# Substitutions in a minibinder against a DUF1579 protein

The starting design is a 68-residue minibinder, modelled against a DUF1579 domain-containing protein from an Acidobacteriota bacterium.

Target: MKQNLSELEEDSHIVASKNSSQTDFDFHVGKWTIHNKALKTRLKNSDEWFEFESTCETHMILNGFGNVNQYRFETNAMPFDEGFVLRLFNPRSKLWTINWADSNSVVLDVPVIGSFEGKVGTFFSNDIFDDAPIFVRAIYDATEPDVVVWSQAFSPNKGETFETNWIMTARRES

Starting binder: MSRLSSDLALDPDMARYLADALREMAEHGADVDVDADLDDVDDDGRVRVSFSYDPDAWERGLRLAARR

Folding the sequences together gives this model.
């Protein structure tokens, strides 16, 4: 499936919320301790999860129009021990673009794109998993300012169903 | 919107990830200019990263860089 900006902008999930702004990720700035719950096999209807701890630190860039975030993972169960996130706000579309890279690969993955409605941000992308097209959904729930829940889900059927495969519960470090 | 820019001093690991990510994006067509010398560590143990980008071309370059 071909992906470009005009197709994303024509889809309802890429229209920014009315109040989307460059300050919507300001809550993420700082240091966090994270409890992780991840699915061992994805898109197989598995209920086998594993848990681990990580930390991250987020720095504001571009006067709030972006941030950079570094994760450090305390597990052997992931193929990497560090993650890097670059978040950028497009002031024209009012959409946030979020890219991930890990220590196993320095190439940015396909970005998730979306916006916040209040304290809940919903983001989507089109990607490849096991040589097949998928939709990716990421949700940030920042309704509690010092406890942020992020989740990732894949859809093998163009968004008809989603299987959640990773949940991060982040608690701000004092 | 005009071109955006940033000029930061970051810990060396963060600076490396940011600079590498921005350079990869530029190699794949994003209009990003990056200036970082990862061997130039300041007195506080930080590395300077300066960059700018044109948001009109931003999503195009990011899409190209994510071809995995």
């Amino acid at each position: 499936m071909k992906q470009n900006l005009s197709e994303l902008e024509e889809d309802s999930h890429i229209v920014a919320s009315k109040n989307s702004s460059q300050t919507d990720f300001d809550f993420h700035v700082g240091k966090w301790t994270i409890h992780n719950k991840a699915l061992k096999t994805r898109l197989k209807n598995s209920d086998e999860w594993f848990e681990f701890e990580s930390t991250c630190e987020t720095h504001m860039i571009l006067n709030g129009f972006g941030n950079v975030n570094q994760y450090r993972f305390e597990t052997n169960a992931m193929p990497f021990d560090e993650g890097f996130v670059l978040r950028l706000f497009n002031p024209r579309s009012k959409l946030w673009t979020i890219n991930w890279a890990d220590s196993n690969s320095v190439v940015l993955d396909v970005p998730v794109i979306g916006s916040f409605e209040g304290k809940v941000g919903t983001f989507f992308s089109n990607d490849i998993f096991d040589d097949a097209p998928i939709f990716v959904r990421a949700i940030y729930d920042a309704t509690e300012p010092d406890v942020v829940v992020w989740s990732q889900a894949f859809s093998p059927n163009k968004g008809e169903t989603f299987e959640t495969n990773w949940i991060m519960t982040a608690r701000r470090e004092s | 919107m005009s071109r955006l820019s940033s000029d930061l001093a970051l810990d060396p690991d963060m600076a490396r990830y940011l600079a590498d990510a921005l350079r990869e994006m530029a190699e794949h067509g994003a209009d990003v200019d990056v200036d970082a010398d990862l061997d130039d560590v300041d007195d506080d143990g930080r590395v300077r990263v300066s960059f700018s980008y044109d948001p009109d071309a931003w999503e195009r370059g990011l899409r190209l860089a994510a071809r995995r």

The binder lies across the target's strands. Its first and third strands cover the target's I61 and L62, its first helix runs over V68 and F84, and its second helix meets L86, L88 and T97. Every structure here is computed, and each reported effect on binding comes from calculation rather than experiment.

## Y53->F

Here's what Y53->F is predicted to do: lower affinity. In the binder's third strand, Y53 rests against the target's L62 and L88. Phenylalanine removes only the hydroxyl, yet the mutant cannot be placed with confidence. Those nonpolar contacts don't explain why.

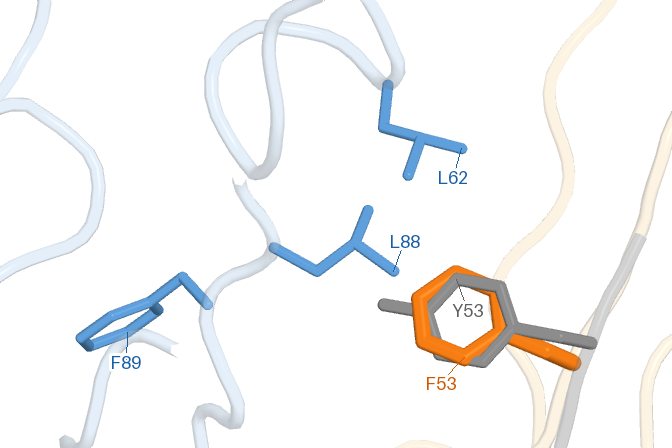
Y53->F beside the target's L62, L88 and F89, with the old side chain gray, the new one orange and target residues blue. The close-ups each come from a single predicted structure, whose polar contacts are dashed; a bond that most other predictions lack is treated as absent in the text.

## R63->I

The binder with R63->I is expected to roughly match the starting design. R63, in the second helix, has no consistent partner, and isoleucine only grazes the target's Q3. There seems little here to gain or lose.

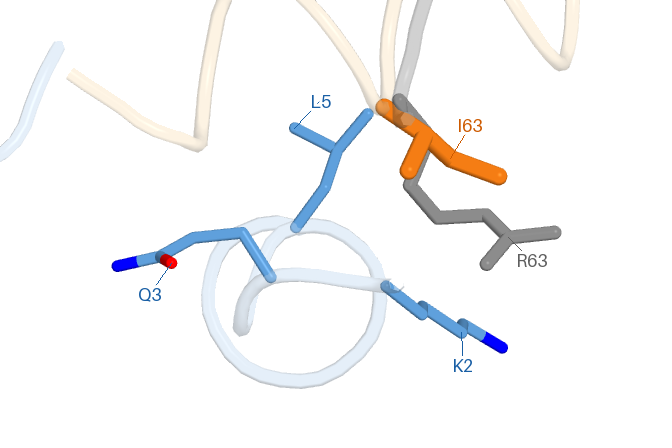
R63->I near the target's K2, Q3 and L5, with the old binder laid onto the new pose.

## Y17->L

Modelled with the target, the Y17->L mutant seems no different as a binder. Y17, in the first helix, hydrogen-bonds to the target's E82 and lies against F84. Leucine gives up E82, keeps F84 and adds V106, so nonpolar contact may make up for the lost bond.

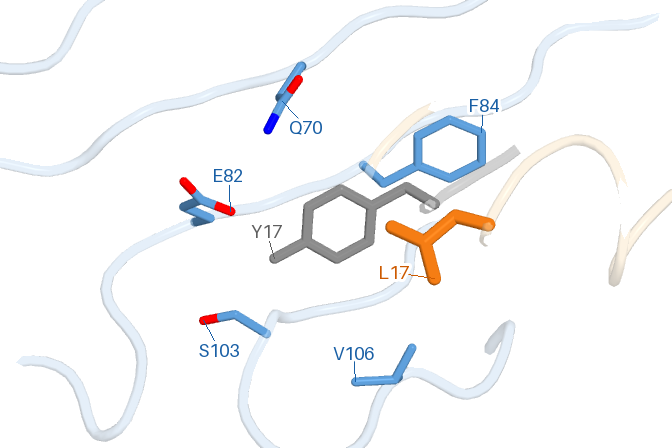
Y17->L among the target's E82, F84 and V106.

## F51->V

F51->V lowers predicted affinity. The third strand's F51 covers the target's I61 and L62, whereas the valine mutant has no reliable pose. Valine suits a strand, but it is probably too short to stand in for the ring.

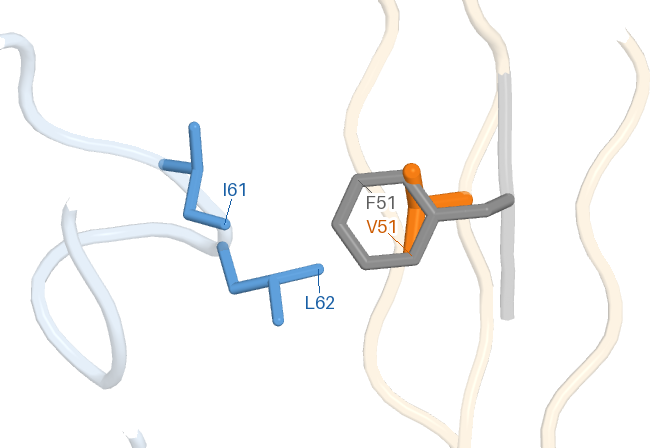
F51->V next to the target's I61 and L62.

## L8->Y

The binder with L8->Y underperforms the starting design in the prediction. L8 reaches from the first strand to the target's I61, and with tyrosine the binder's placement becomes uncertain. A bulky ring with a polar tip may fit this aliphatic contact poorly.

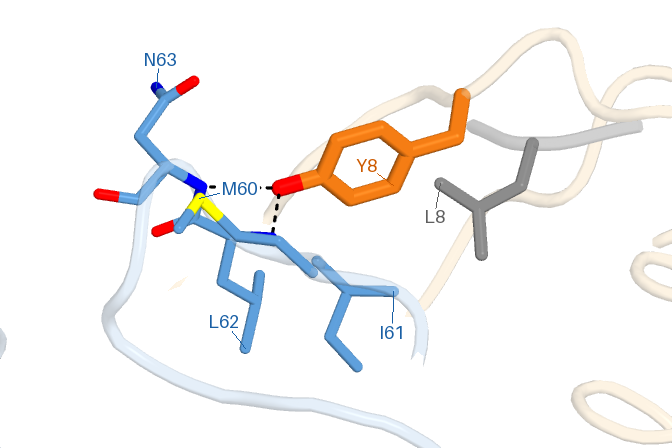
L8->Y near the target's M60, I61 and L62.

## M14->A

In the model, the M14->A mutant looks like a weaker binder. From the first helix, M14 stretches across the target's V68, N69 and Q70. Alanine yields no dependable pose, plausibly because a lone methyl cannot span that surface.

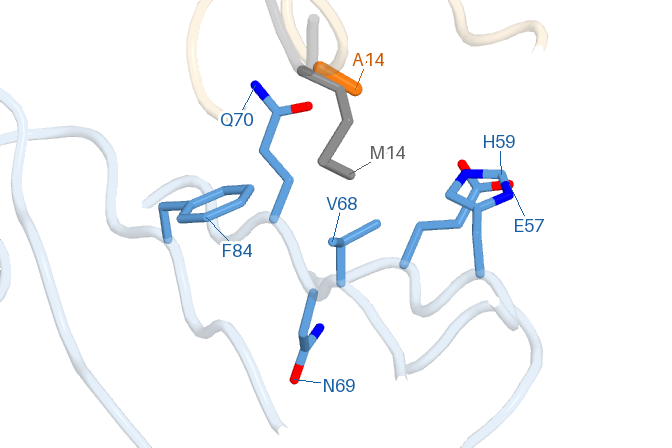
M14->A facing the target's V68, N69 and Q70.

## L62->A + A66->M

Together, L62->A + A66->M raise predicted affinity. The binder's L62, in the second helix, leans on the target's T97, while the smaller alanine sits against P111 and I113. In the following loop, A66 only skims the target from L108 to P111, but methionine reaches I14, V112, I113 and S125.

The binder's R63 also gains a hydrogen bond to the target's I14 backbone, and its R67 a salt bridge to D11, though a few contacts nearer the binder's N-terminus disappear. Less bulk in the helix may let the longer loop residue settle in, but neither substitution can be credited alone. Both carry forward in the best design so far.

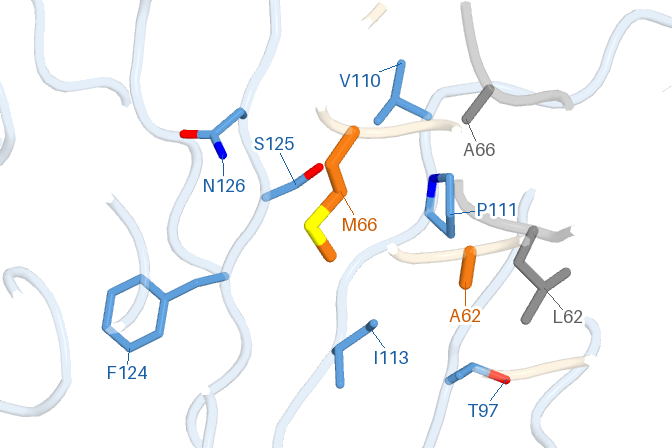
L62->A + A66->M near the target's T97, P111, I113 and S125, with the old binder laid onto the new pose.

## S5->T

The binder with S5->T is computed to be about level with the best design so far. Serine and threonine both just brush the target's L62 from the first strand, so the extra methyl apparently finds little to do.

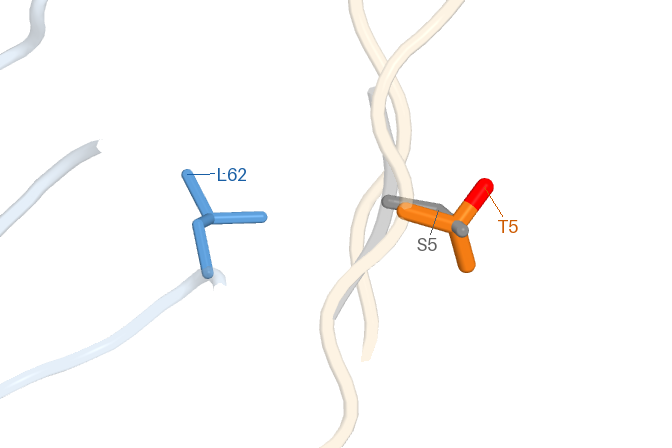
S5->T beside the target's L62.

## D56->P

The modelled D56->P mutant seems to bind about as well as the best design so far. In the second helix, D56 hydrogen-bonds to the target's N90 and forms a salt bridge with R92. Proline loses the bridge but bonds to N90 through its backbone. The pose shifts, with the binder's M25 moving from the target's L108 to L88, and such exchanges may offset the loss.

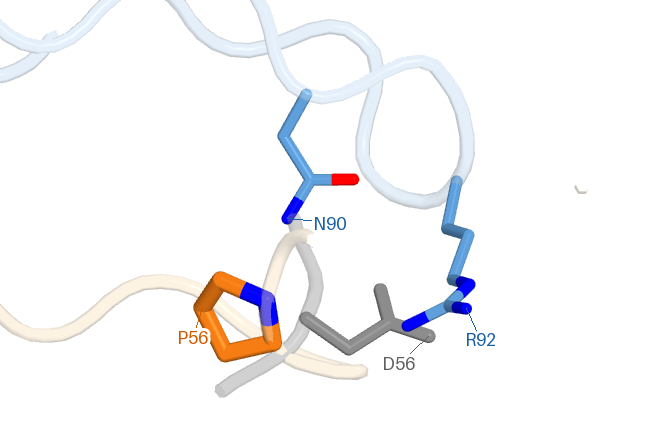
D56->P with the target's N90 and R92.

## A65->L

Here's what A65->L does in the prediction: it raises affinity. At the end of the second helix, A65 hardly reaches the target's V110 and P111. Leucine sits properly against P111, and covering that nonpolar ring is a likely source of the gain, although contacts also shift elsewhere. The substitution joins the best design so far.

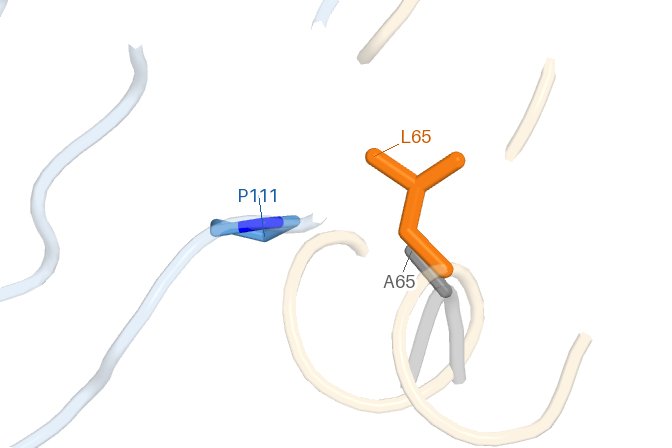
A65->L next to the target's P111.

## R63->H

The binder with R63->H is predicted to be on a par with the best design so far. The binder's R63 now touches the target's I113, and histidine does the same. As with isoleucine earlier, arginine's charge and length appear dispensable.

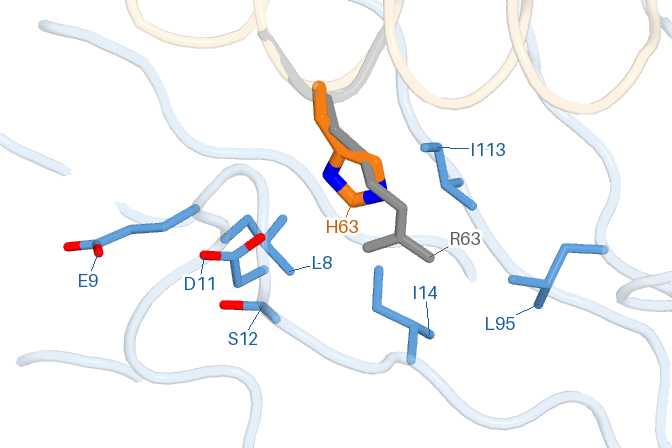
R63->H near the target's I14, L95 and I113.

## D20->P + Y53->I

Modelled in the complex, the D20->P + Y53->I mutant appears to bind more weakly. The binder's D20 only grazes the target's V106, and proline has no lasting contact. At binder position 53, isoleucine keeps the target's L88 but loses L62, while the neighbouring P55 loses its backbone bond to the target's N90. Proline may disturb the first helix, and the lost tyrosine may matter, as Y53->F suggested. Their effects can't be separated here.

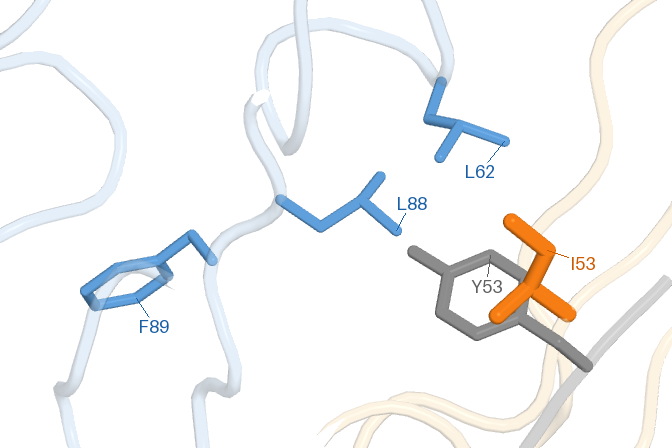
The Y53->I substitution beside the target's L62, L88 and F89.

## A62->M

A62->M reduces computed affinity. The binder's alanine touches the target's P111, and methionine keeps that contact while extending to T97, the original leucine's partner. Despite added contacts elsewhere, the longer side chain may keep the second helix from seating well.

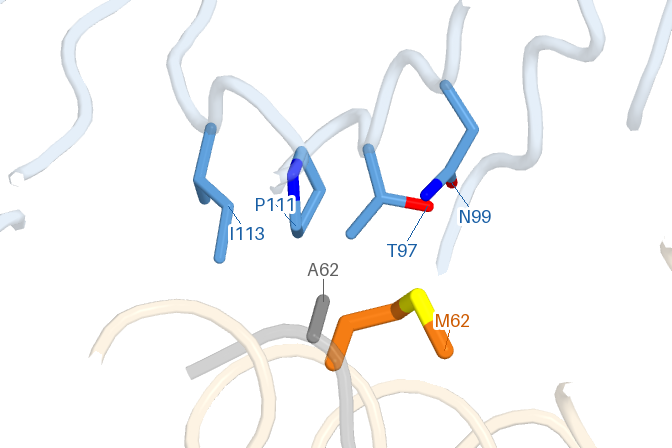
A62->M among the target's T97, P111 and I113.

## A21->I

The binder with A21->I is predicted to outbind the best design so far by a wide margin. In the first helix, A21 touches the target's L108. Isoleucine instead reaches L86, N99, W100 and A101, while the binder's L10 gains the target's F84, and its M14 and Y17 gain E82. The branched hydrophobic side chain probably fills space that alanine leaves empty against the strands. This substitution carries forward too.

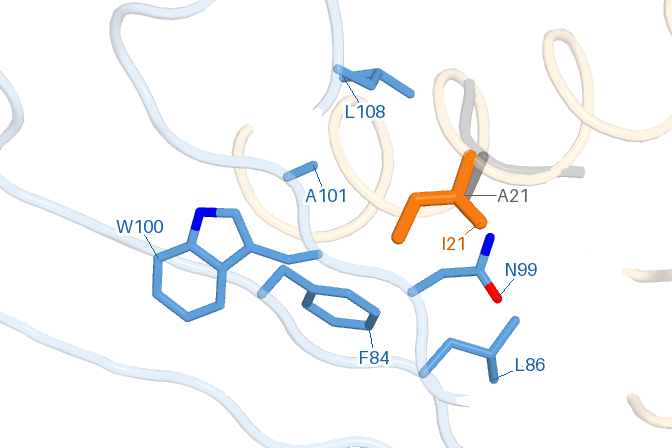
A21->I among the target's L86, N99, W100, A101 and L108.

## R68->F

The R68->F mutant comes out of the modelling as a weaker binder. The binder's last residue, R68, touches the target's I128, and phenylalanine adds N126 and D127. The wider contact doesn't explain the decline, though a nonpolar ring may suit those polar neighbours less than arginine does.

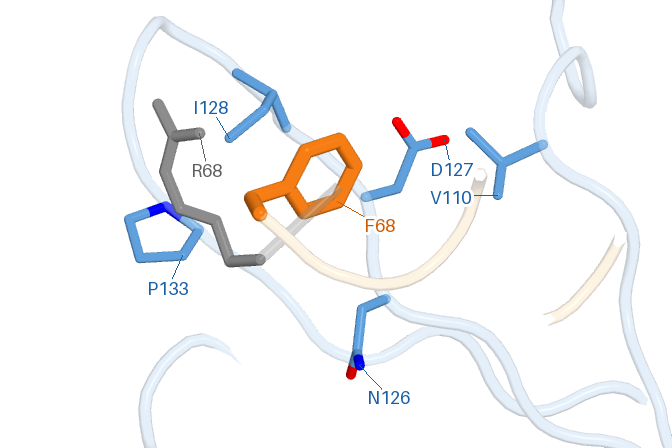
R68->F beside the target's N126, D127 and I128.

## D13->R + M66->Y

Here's what D13->R + M66->Y is expected to do: lower affinity. In the first helix, arginine turns D13's like-charge encounter with the target's E82 into a salt bridge. In the final loop, tyrosine keeps M66's contacts with the target's I113 and S125, and adds I14, F124 and a backbone hydrogen bond to N126. Both look favorable on paper, so the contacts neither explain the loss nor single out a cause.

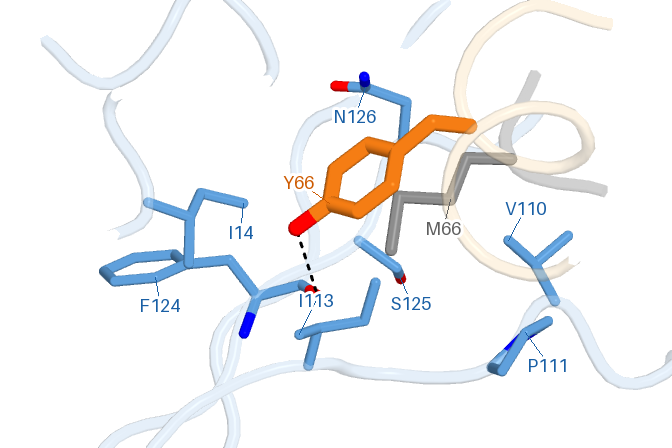
The M66->Y substitution among the target's I14, I113, F124, S125 and N126.

## E59->M + A62->I

The binder with E59->M + A62->I falls far below the best design so far in predicted binding. In the second helix, E59 hydrogen-bonds to the target's N90 and S93 and touches L95. Methionine loses those bonds and lies against L95, T97 and I113. Isoleucine at binder position 62 keeps the target's P111 but trades I113 for T97. Lost polar pairing and crowding could both contribute, the latter in keeping with A62->M.

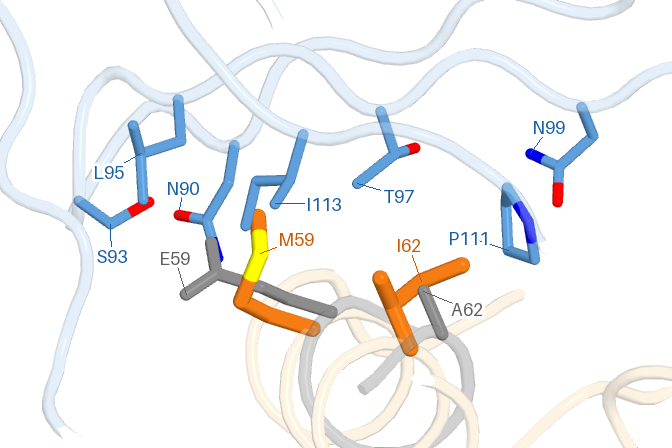
E59->M + A62->I near the target's N90, S93, L95, T97 and P111.

## Y17->F + L18->I

As modelled, the Y17->F + L18->I mutant is seemingly a weaker binder. In the first helix, phenylalanine loses Y17's bond to the target's E82 but keeps F84, D102 and S103. Isoleucine exchanges L18's contacts with the target's F84 and L86 for V68. Since Y17->L gave up the same bond at no clear cost in an earlier design, altered packing at position 18 is a plausible cause, but it isn't tested alone.

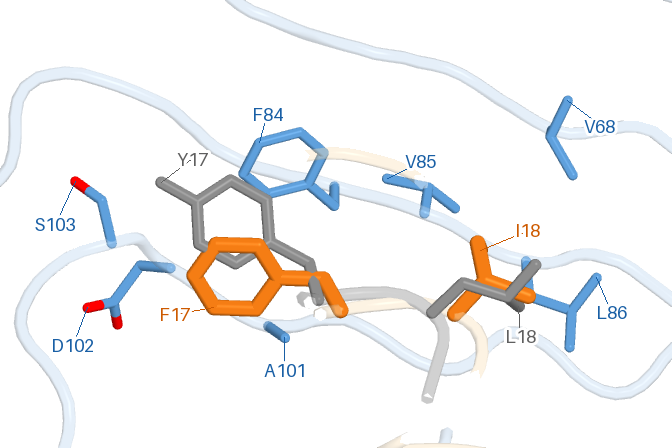
Y17->F + L18->I around the target's V68, F84, L86 and D102.

## The final design

The best design overall carries A21->I + L62->A + A65->L + A66->M. It is predicted to bind far better than the starting design, with a confidently modelled interface.

Final binder: MSRLSSDLALDPDMARYLADILREMAEHGADVDVDADLDDVDDDGRVRVSFSYDPDAWERGARLLMRR

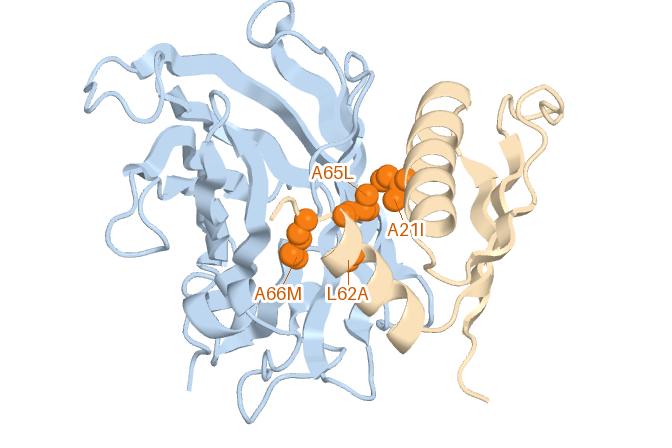
The whole final complex, with the target pale blue, the binder pale orange and side chains that differ from the start as orange spheres.

## What this target wants

The predictions favor hydrophobic side chains sized to their sites. In the binder's first helix, that means isoleucine at 21, against the target's L86 and N99 to A101, and a long side chain such as methionine at 14. Leucine at 18 is the safer choice beside the target's F84. In the binder's strands, the models favor keeping L8, F51 and Y53 on the side facing the target's I61, L62 and L88.

Along the second helix and final loop, the favored combination is alanine at binder position 62, leucine at 65 and methionine at 66, covering the target's P111, I113 and S125. The binder's W58, never varied, lies over the target's L86, L88 and T97. Its E59 supplies hydrogen bonds to N90 and S93 that look worth keeping, though it is never changed alone.

Binder positions 5, 17, 56 and 63 tolerate the single substitutions tried. The predictions argue against shrinking 14 or 51, removing the hydroxyl at 53, enlarging the alanine at 62, or putting tyrosine at 8 or phenylalanine at 68. Extra contacts alone, even a new salt bridge, do not guarantee better predicted binding.